Designing a minibinder for a C_GCAxxG_C_C family protein

A protein surface that mixes hydrocarbon with charge poses two problems at once. A partner must fit the nonpolar patches closely enough to displace water, yet compensate any polar group that it buries along the way. The site studied here, on a C_GCAxxG_C_C family protein from Betaproteobacteria, presented such a mixture across its helices and loops. Structures and binding outcomes alike came from computed predictions of each variant's interface, and none was measured.

Target sequence: MVDTEQIKASALDAQTRCYRKIHHDTWAFRDCLSGLLAQPGLSAETRLGVAYFGWVGALNSLRVGMAGAEETANEFLPQFRQLQKKLKVDDAMLCTSIEGDCTARTARMLQAEAALPKAPASQRPARARDVDGHQH

Starting binder, 75 residues: MTKEELLELLEKLRNSDVQREVYEEHGGDPDKIFDFAPEIVEEAKKEMPDDSIFFKFANSIYDIAFDIIADNQNQ

A model of the two together, with the target as the first chain:
Amino acid sequence: MVDTEQIKASALDAQTRCYRKIHHDTWAFRDCLSGLLAQPGLSAETRLGVAYFGWVGALNSLRVGMAGAEETANEFLPQFRQLQKKLKVDDAMLCTSIEGDCTARTARMLQAEAALPKAPASQRPARARDVDGHQH
Amino acid sequence: MTKEELLELLEKLRNSDVQREVYEEHGGDPDKIFDFAPEIVEEAKKEMPDDSIFFKFANSIYDIAFDIIADNQNQ
Repeated sequence: MVDTEQIKASALDAQTRCYRKIHHDTWAFRDCLSGLLAQPGLSAETRLGVAYFGWVGALNSLRVGMAGAEETANEFLPQFRQLQKKLKVDDAMLCTSIEGDCTARTARMLQAEAALPKAPASQRPARARDVDGHQH
Repeated sequence: MTKEELLELLEKLRNSDVQREVYEEHGGDPDKIFDFAPEIVEEAKKEMPDDSIFFKFANSIYDIAFDIIADNQNQ
């Protein structure tokens, strides 16, 4: 059975550690969350909580046009949806378990997801691949 | 502020006229407006020991900060 309390605890931890970093730009927020995901031995529930919160923050960054918003959305949205499918947890269950009432957030999530350019408009070259440093 | 006062502040901040006043009070400066959210959240952490209540409150405050910016910068 899915452990919704672990999902909630993970989302709370991500919020506590990382959400303030979105103040400057979305990349700082993304990097903080990626650090949490890099830890070994994470459950799927823990990963879902982090990915959920990454999508929530990216959604807000997209609304205001903050630097790094699309990149962050494209990083966490697929993980969020993949983990939802794996754990069989829909948006309503997450909202009820984590936040209570997030009908407006769920509607915004669906609208933003439909409007989000696919990474990168159908191109899947090694784009980030060409960037030196920590990419390959 | 007490927990009850913080919850009342949240409900007050959901009002679009109040959001407009906050936007104008900070000169429409996104950096100043966004700083408002962590300040309230930090105070709420001290007053809301129940993690569920705090999590929902903090998310709502951050959502409102982004609403203030998004709804008033694009008029």

In each round, a script made one or more substitutions in the incumbent, the best binder up to that point.

1. F54Y and D67E altered two residues on the binder's fourth helix: F54 lay against target L12, and D67 formed a salt bridge with target R63. The pair was predicted to impair binding and was dropped. No reliable bound arrangement emerged, so the effect of the added hydroxyl could not be separated from that of the longer acid.

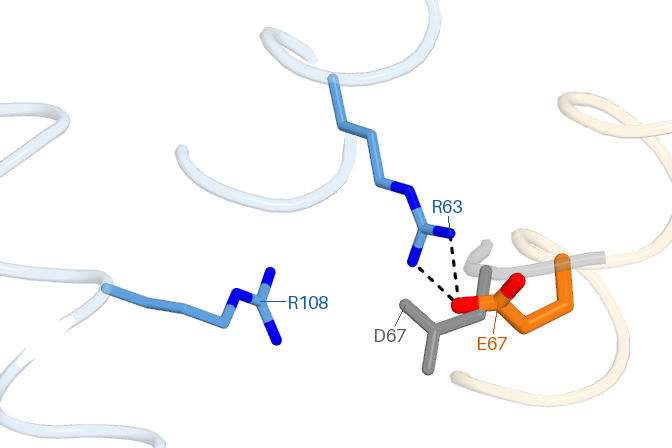
D67E beside target R63 and R108, with the old side chain in gray, the new one in orange and target residues in blue. Dashes in these pictures mark polar contacts in a single prediction; some don't hold up in repeat predictions, and the text doesn't count them.

2. D67Y alone replaced the aspartate that paired with target R63. It came out far behind in the prediction, and the starting design remained the incumbent. The variant could not be placed with confidence, but a neutral, bulky ring cannot form a salt bridge, so lost charge pairing or crowding was a plausible cause.

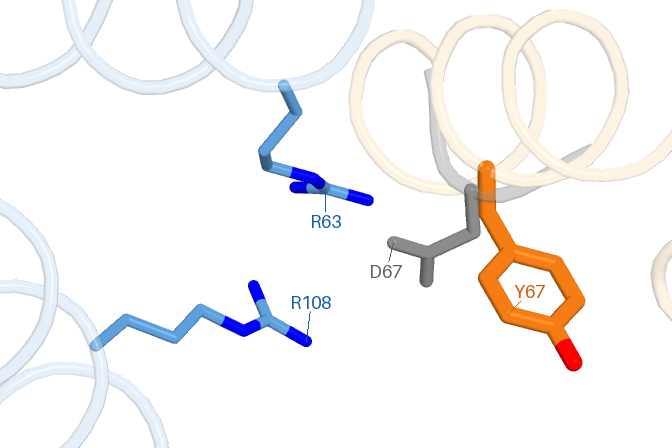
D67Y with target R63 and R108.

3. D35E, F54H, F55H and A70P came together. Binder D35 had hydrogen-bonded to target H23, F54 had touched target L12, F55 had nestled among target A11, L12, Q15, F53, I98 and E99, and A70 had grazed target R63 and V64. The set was predicted to weaken binding greatly and was discarded. Its placement was uncertain. Polar histidines on a largely nonpolar patch, or a proline disrupting the helix, could have contributed.

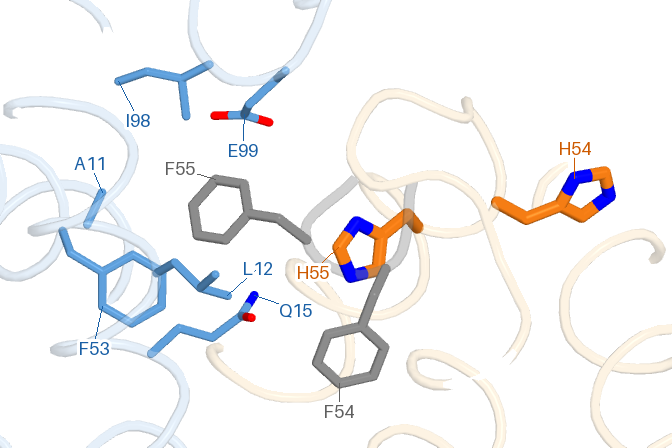
F55H and F54H, laid onto the incumbent's pose, near target L12, Q15, F53 and I98.

4. D35Q and D67Y replaced the acids that engaged target H23 and R63, respectively. Predicted binding was severely impaired, and neither was kept. There was no dependable complex to inspect. Since D67Y had been very costly alone, the round revealed little about glutamine at binder position 35.

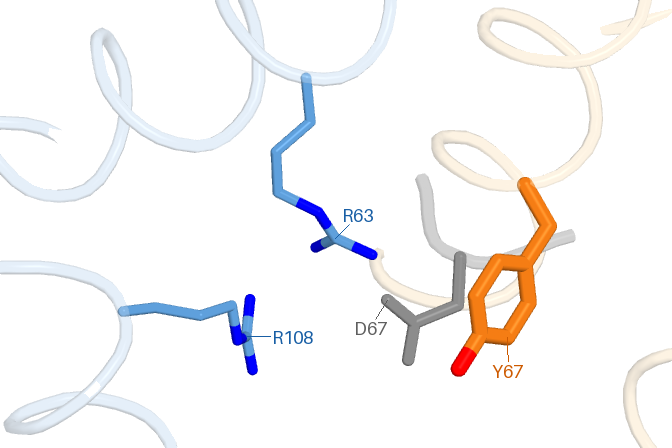
D67Y, superimposed on the incumbent's pose, with target R63 and R108.

5. F55L exchanged the ring seated among target A11, L12, Q15, F53, I98 and E99 for a smaller, branched side chain. The substitution was predicted to improve binding, and the variant became the incumbent. Leucine retained target L12, Q15 and I98, while binder N59 lost its hydrogen bond to target Q15. A gain despite reduced contact suggested that leucine's shape fitted this patch more comfortably.

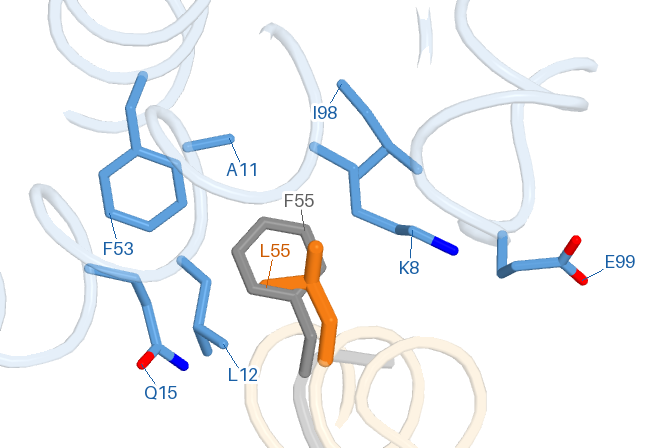
F55L among target A11, L12, Q15, F53 and I98.

6. F66W enlarged a ring that rested on target Y19, I22, N60, V64 and M66, while D71S changed a residue with no lasting target contact. This variant fell far behind in the prediction and was set aside. It found no well-defined binding position. The indole may have been too large for the site, although the serine's effect was not isolated.

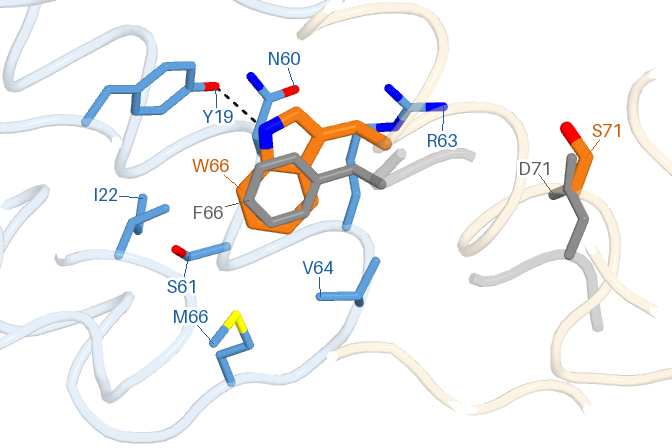
F66W and D71S with target Y19, I22, N60, R63, V64 and M66.

7. E42D shortened an acid on the binder's third helix that only brushed target R20, and F54L replaced the ring against target L12. Together they were predicted to strengthen binding, and both were carried forward. Binder D42 now formed a salt bridge with target R20, and L54 still covered target L12. Elsewhere, binder L55 reached target A11 and F66 lost target M66. The new charge pair offered a likely explanation, though leucine may have shared the credit.

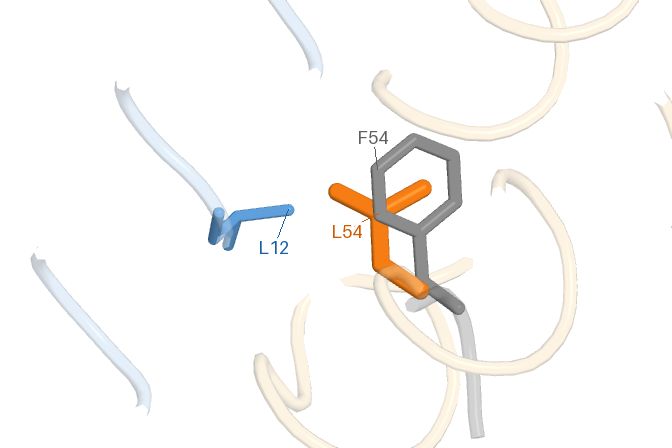
F54L next to target L12.

8. A37I changed a residue without a steady target partner, and D63N neutralized an acid that hydrogen-bonded to target N60 and paired with target R105. The combination came out behind in the prediction, so the incumbent stood. Binder N63 kept the hydrogen bond but lost the salt bridge, I37 found no partner, and N59 gained contacts with target Q15 and E99. Either the missing charge or isoleucine's bulk within the binder could have been responsible.

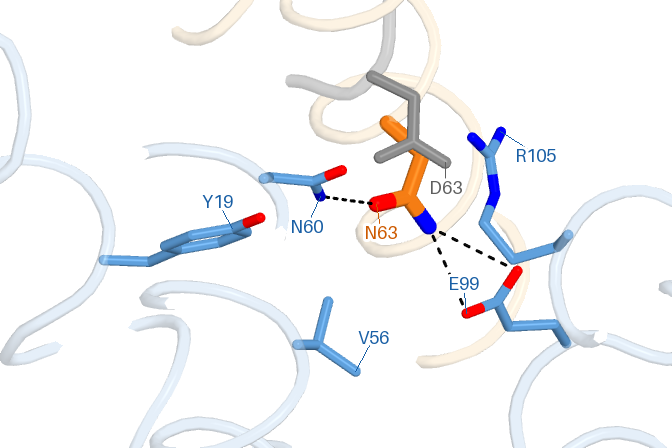
D63N with target N60, E99 and R105.

9. P30T, P38H, S52D and A58G spanned the third and fourth helices. Binder P30 had made no regular contact, P38 had leaned on target R20, S52 had hydrogen-bonded to target K8, and A58 had skimmed target Q15. The variant came out ahead in the prediction and took over as incumbent. Binder H38 hydrogen-bonded to the backbone of target R20 and I22, which proline cannot do, and D52 formed a salt bridge with target K8. Binder T30 and G58 made only glancing contact, D31 and D35 engaged target H23, and D67 lost a bridge to target R108. A closer fit to the target loop around H23 probably helped, but no substitution was isolated.

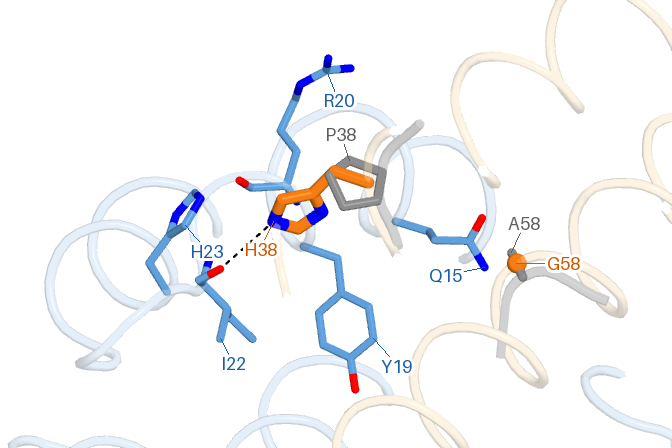
P38H and A58G with target Q15, R20, I22 and H23.

10. F34S removed a ring lying on target I22, H23 and M66, and Q73W replaced a loop glutamine that hydrogen-bonded to the backbone of target V64. Binding was predicted to weaken sharply, and both were rejected. Binder S34 hydrogen-bonded to target H23 but left the other two residues, W73 scarcely reached target V64, and D31 and D35 lost contacts with the target loop. Both ends of the interface appeared to have loosened.

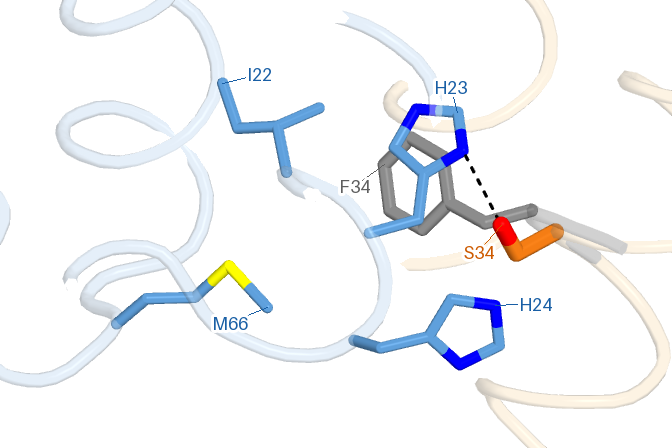
F34S with target I22, H23, H24 and M66.

11. F34I and Y62E replaced two aromatic residues, the first against target I22, H23 and M66, the second against target Q15 and Y19. The prediction put the pair behind the incumbent, which was retained. Binder I34 merely grazed target I22 and M66, E62 kept only target Y19, and H38 lost its hydrogen bonds to the target backbone. Broad rings probably covered these surfaces better, though their separate contributions were unresolved.

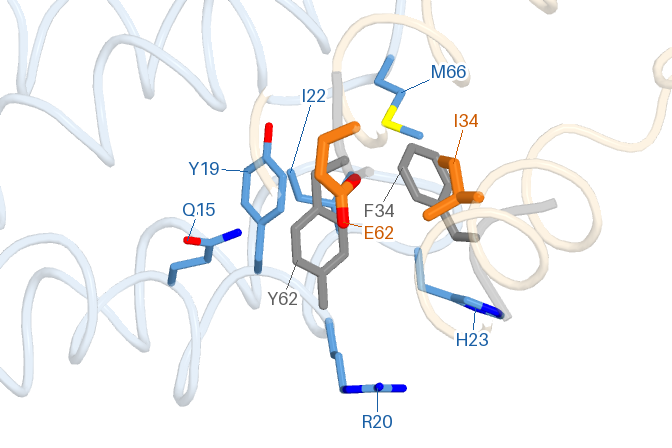
F34I and Y62E with target Q15, Y19, I22, H23 and M66.

12. D42Y replaced the acid paired with target R20, and I69H the side chain resting on target V64. They were predicted to impair binding and were not adopted. Binder Y42 had no stable partner, whereas H69 still touched target V64. New contacts from binder L7, L10 and R14 to target I98 and E99 apparently did not offset the lost salt bridge and loop hydrogen bonds, or the more polar residue at position 69.

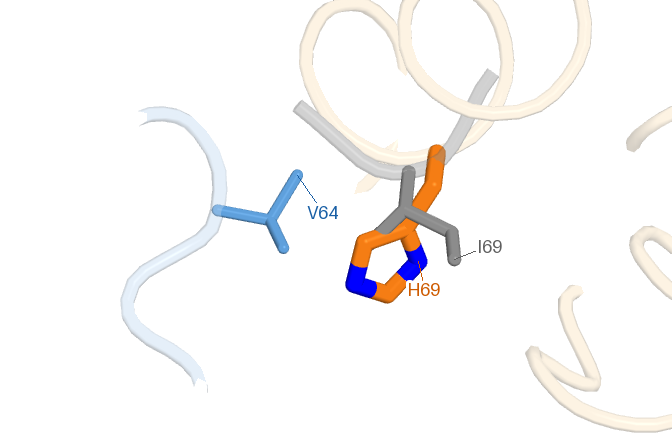
I69H beside target V64.

13. F34Y, D35H, L54H and I69V were combined. Binder F34 had covered target I22, H23 and M66, D35 had hydrogen-bonded to target H23, and L54 and I69 had met target L12 and V64, respectively. The variant finished far behind in the prediction and was discarded. Binder Y34 lost target I22, H35 disengaged, H54 made only marginal contact, and V69 stayed on target V64. Although binder H38 gained target H23, D31 let go of target H23 and H24. Several losses probably accumulated.

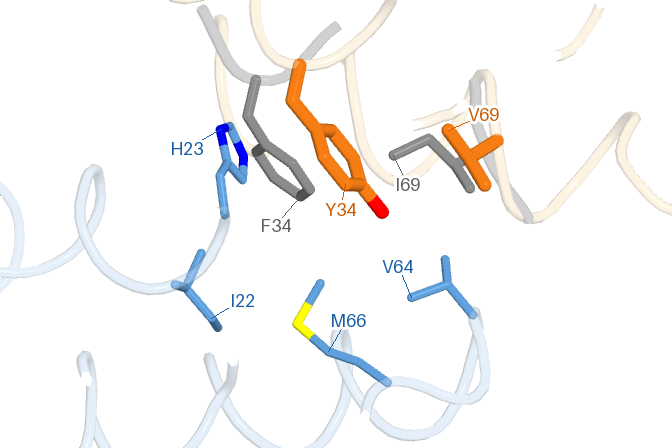
F34Y and I69V with target I22, H23, V64 and M66.

14. H38F replaced the histidine bonded to the backbone of target R20 and I22. Alongside it, L55F restored the starting residue where leucine had contacted target K8, A11, L12, Q15 and I98. Predicted binding weakened, leaving the incumbent in place. Binder F38 lay against target R20 and H23 but had no side-chain donor for hydrogen bonds, while F55 traded target K8 for target F53. Both the missing bonds and the reversal of round 5 plausibly contributed.

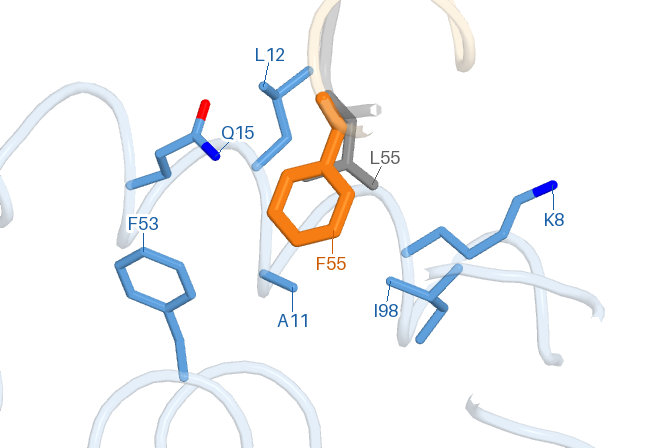
L55F among target K8, A11, L12, Q15, F53 and I98.

15. G58A returned a methyl group to a position that only lightly touched target Q15. This single substitution was predicted to impair binding greatly, so glycine stayed. Alanine touched target Q15 just as lightly, and the local contacts did not explain the result. Farther away, binder D31 lost its hold on target H23 and H24, hinting that the methyl shifted the binder's helices.

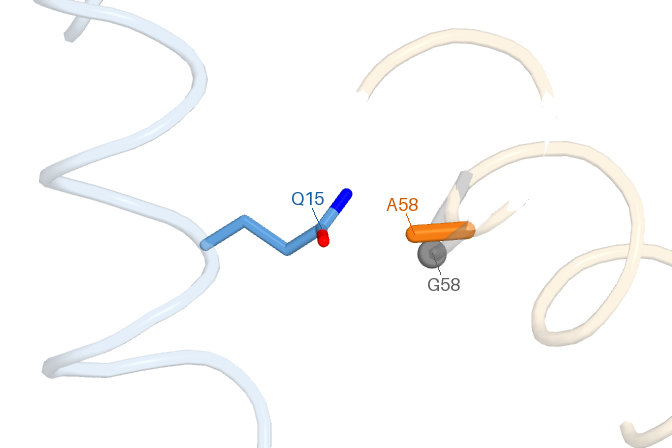
G58A near target Q15.

16. L55F was paired with F66V. Binder L55 had occupied the patch around target A11, L12 and I98, and F66 had spanned target Y19, I22, N60, S61, V64 and M66. The variant came out behind in the prediction and was dropped. Binder F55 regained its starting contacts, V66 reached only target N60, R63 and V64, and Q73 lost its hydrogen bond to target V64. Valine may have underfilled its site, but L55F alone could have accounted for the decline.

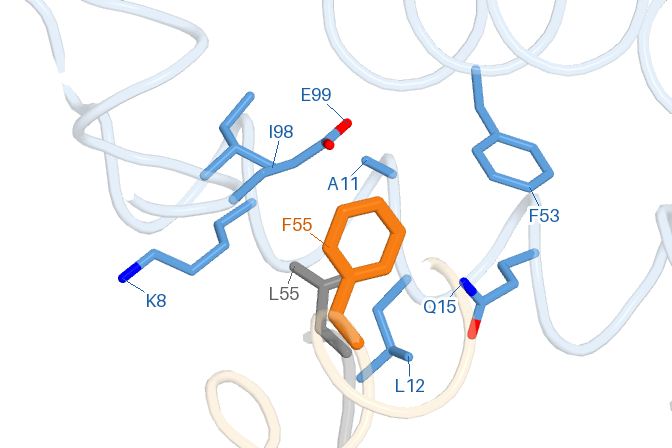
L55F with target A11, L12, Q15, F53, I98 and E99.

17. Q73W, now alone, replaced the glutamine that lay against target V64 and hydrogen-bonded to its backbone. It was predicted to weaken binding severely and was rejected. Tryptophan made little contact with target V64, and binder D31 lost its packing against target H24. The glutamine amide probably secured this edge of the interface, and its replacement could have explained much of round 10.

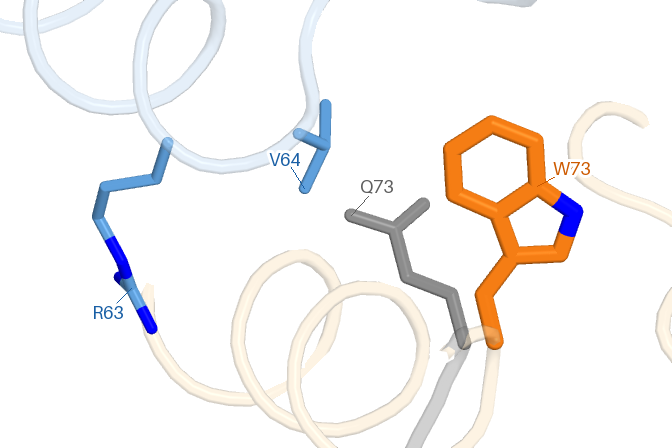
Q73W with target R63 and V64.

18. N59A trimmed a residue that hydrogen-bonded to target Q15 and the backbone of target I98, and touched target E99. D63N neutralized the acid that engaged target N60 and R105 but also sat near the negative charge of target E99. The pair was predicted to improve binding and entered the incumbent. Binder A59 fitted against target F53 and E99, while N63 hydrogen-bonded to target N60 and E99 and still touched target R105. Turning repulsion into a hydrogen bond plausibly helped. Given round 8, however, any benefit of D63N seemed to depend on the accompanying residues.

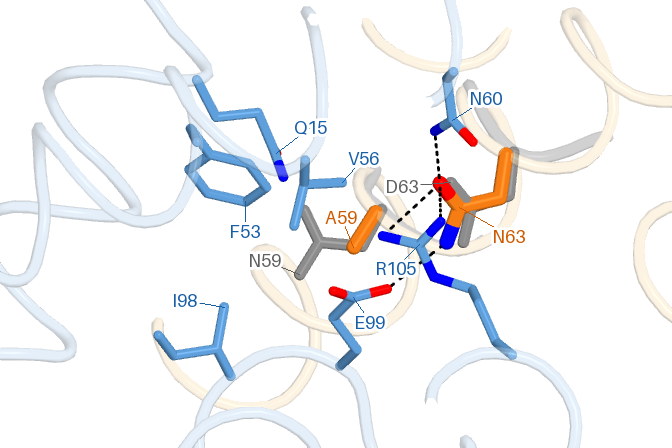
N59A and D63N with target Q15, F53, N60, E99 and R105.

19. E4K and E39S replaced glutamates on the binder's first and third helices, neither in sustained contact with the target. Predicted binding was essentially unchanged, and the incumbent was kept. Neither new residue engaged the target, which probably explained the indifference, although binder K56 and A59 lost contact with target I98 and F53, respectively.

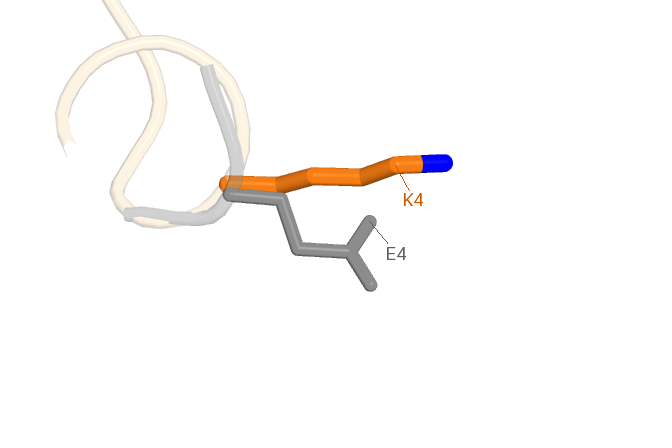
E4K, with no target residue close enough to be drawn.

The best design overall was the incumbent from round 18, which carried P30T, P38H, E42D, S52D, F54L, F55L, A58G, N59A and D63N. It came out far ahead of the starting design in the prediction, with a confidently modelled interface.

Final binder: MTKEELLELLEKLRNSDVQREVYEEHGGDTDKIFDFAHEIVDEAKKEMPDDDILLKFGASIYNIAFDIIADNQNQ

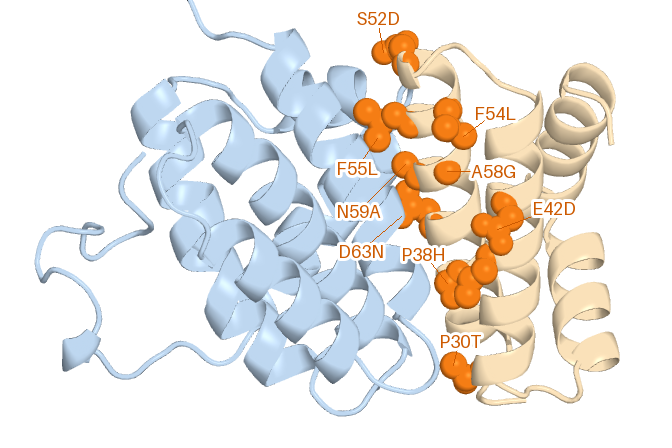
The final complex, with the target in pale blue, the binder in pale orange and side chains that differ from the start as orange spheres.

Against this target, the predictions favored nonpolar side chains of closely matched size. Leucine was preferred to phenylalanine at binder position 55, facing target A11, L12 and I98, and binder L54 and I69 covered target L12 and V64. The best design also kept rings at binder F34, Y62 and F66, over target Y19, I22, H23 and M66, although the evidence for those came only from combined substitutions.

Around these contacts, the predictions favored specific polar partners. Binder D42, D52 and D67 met target R20, K8 and R63, respectively. Binder D31, D35 and H38 hydrogen-bonded along the target stretch from R20 to H24, and Q73 held the backbone of target V64. Near the acidic target E99, a small A59 and a neutral N63 on the binder were favored as a pair.

The clearest things to avoid, each predicted to be very costly alone, were tyrosine at binder position 67, tryptophan at 73, and even alanine in place of glycine at 58. Combinations that resized the side chain at 66 or put histidine at 54 or 55 were also disfavored.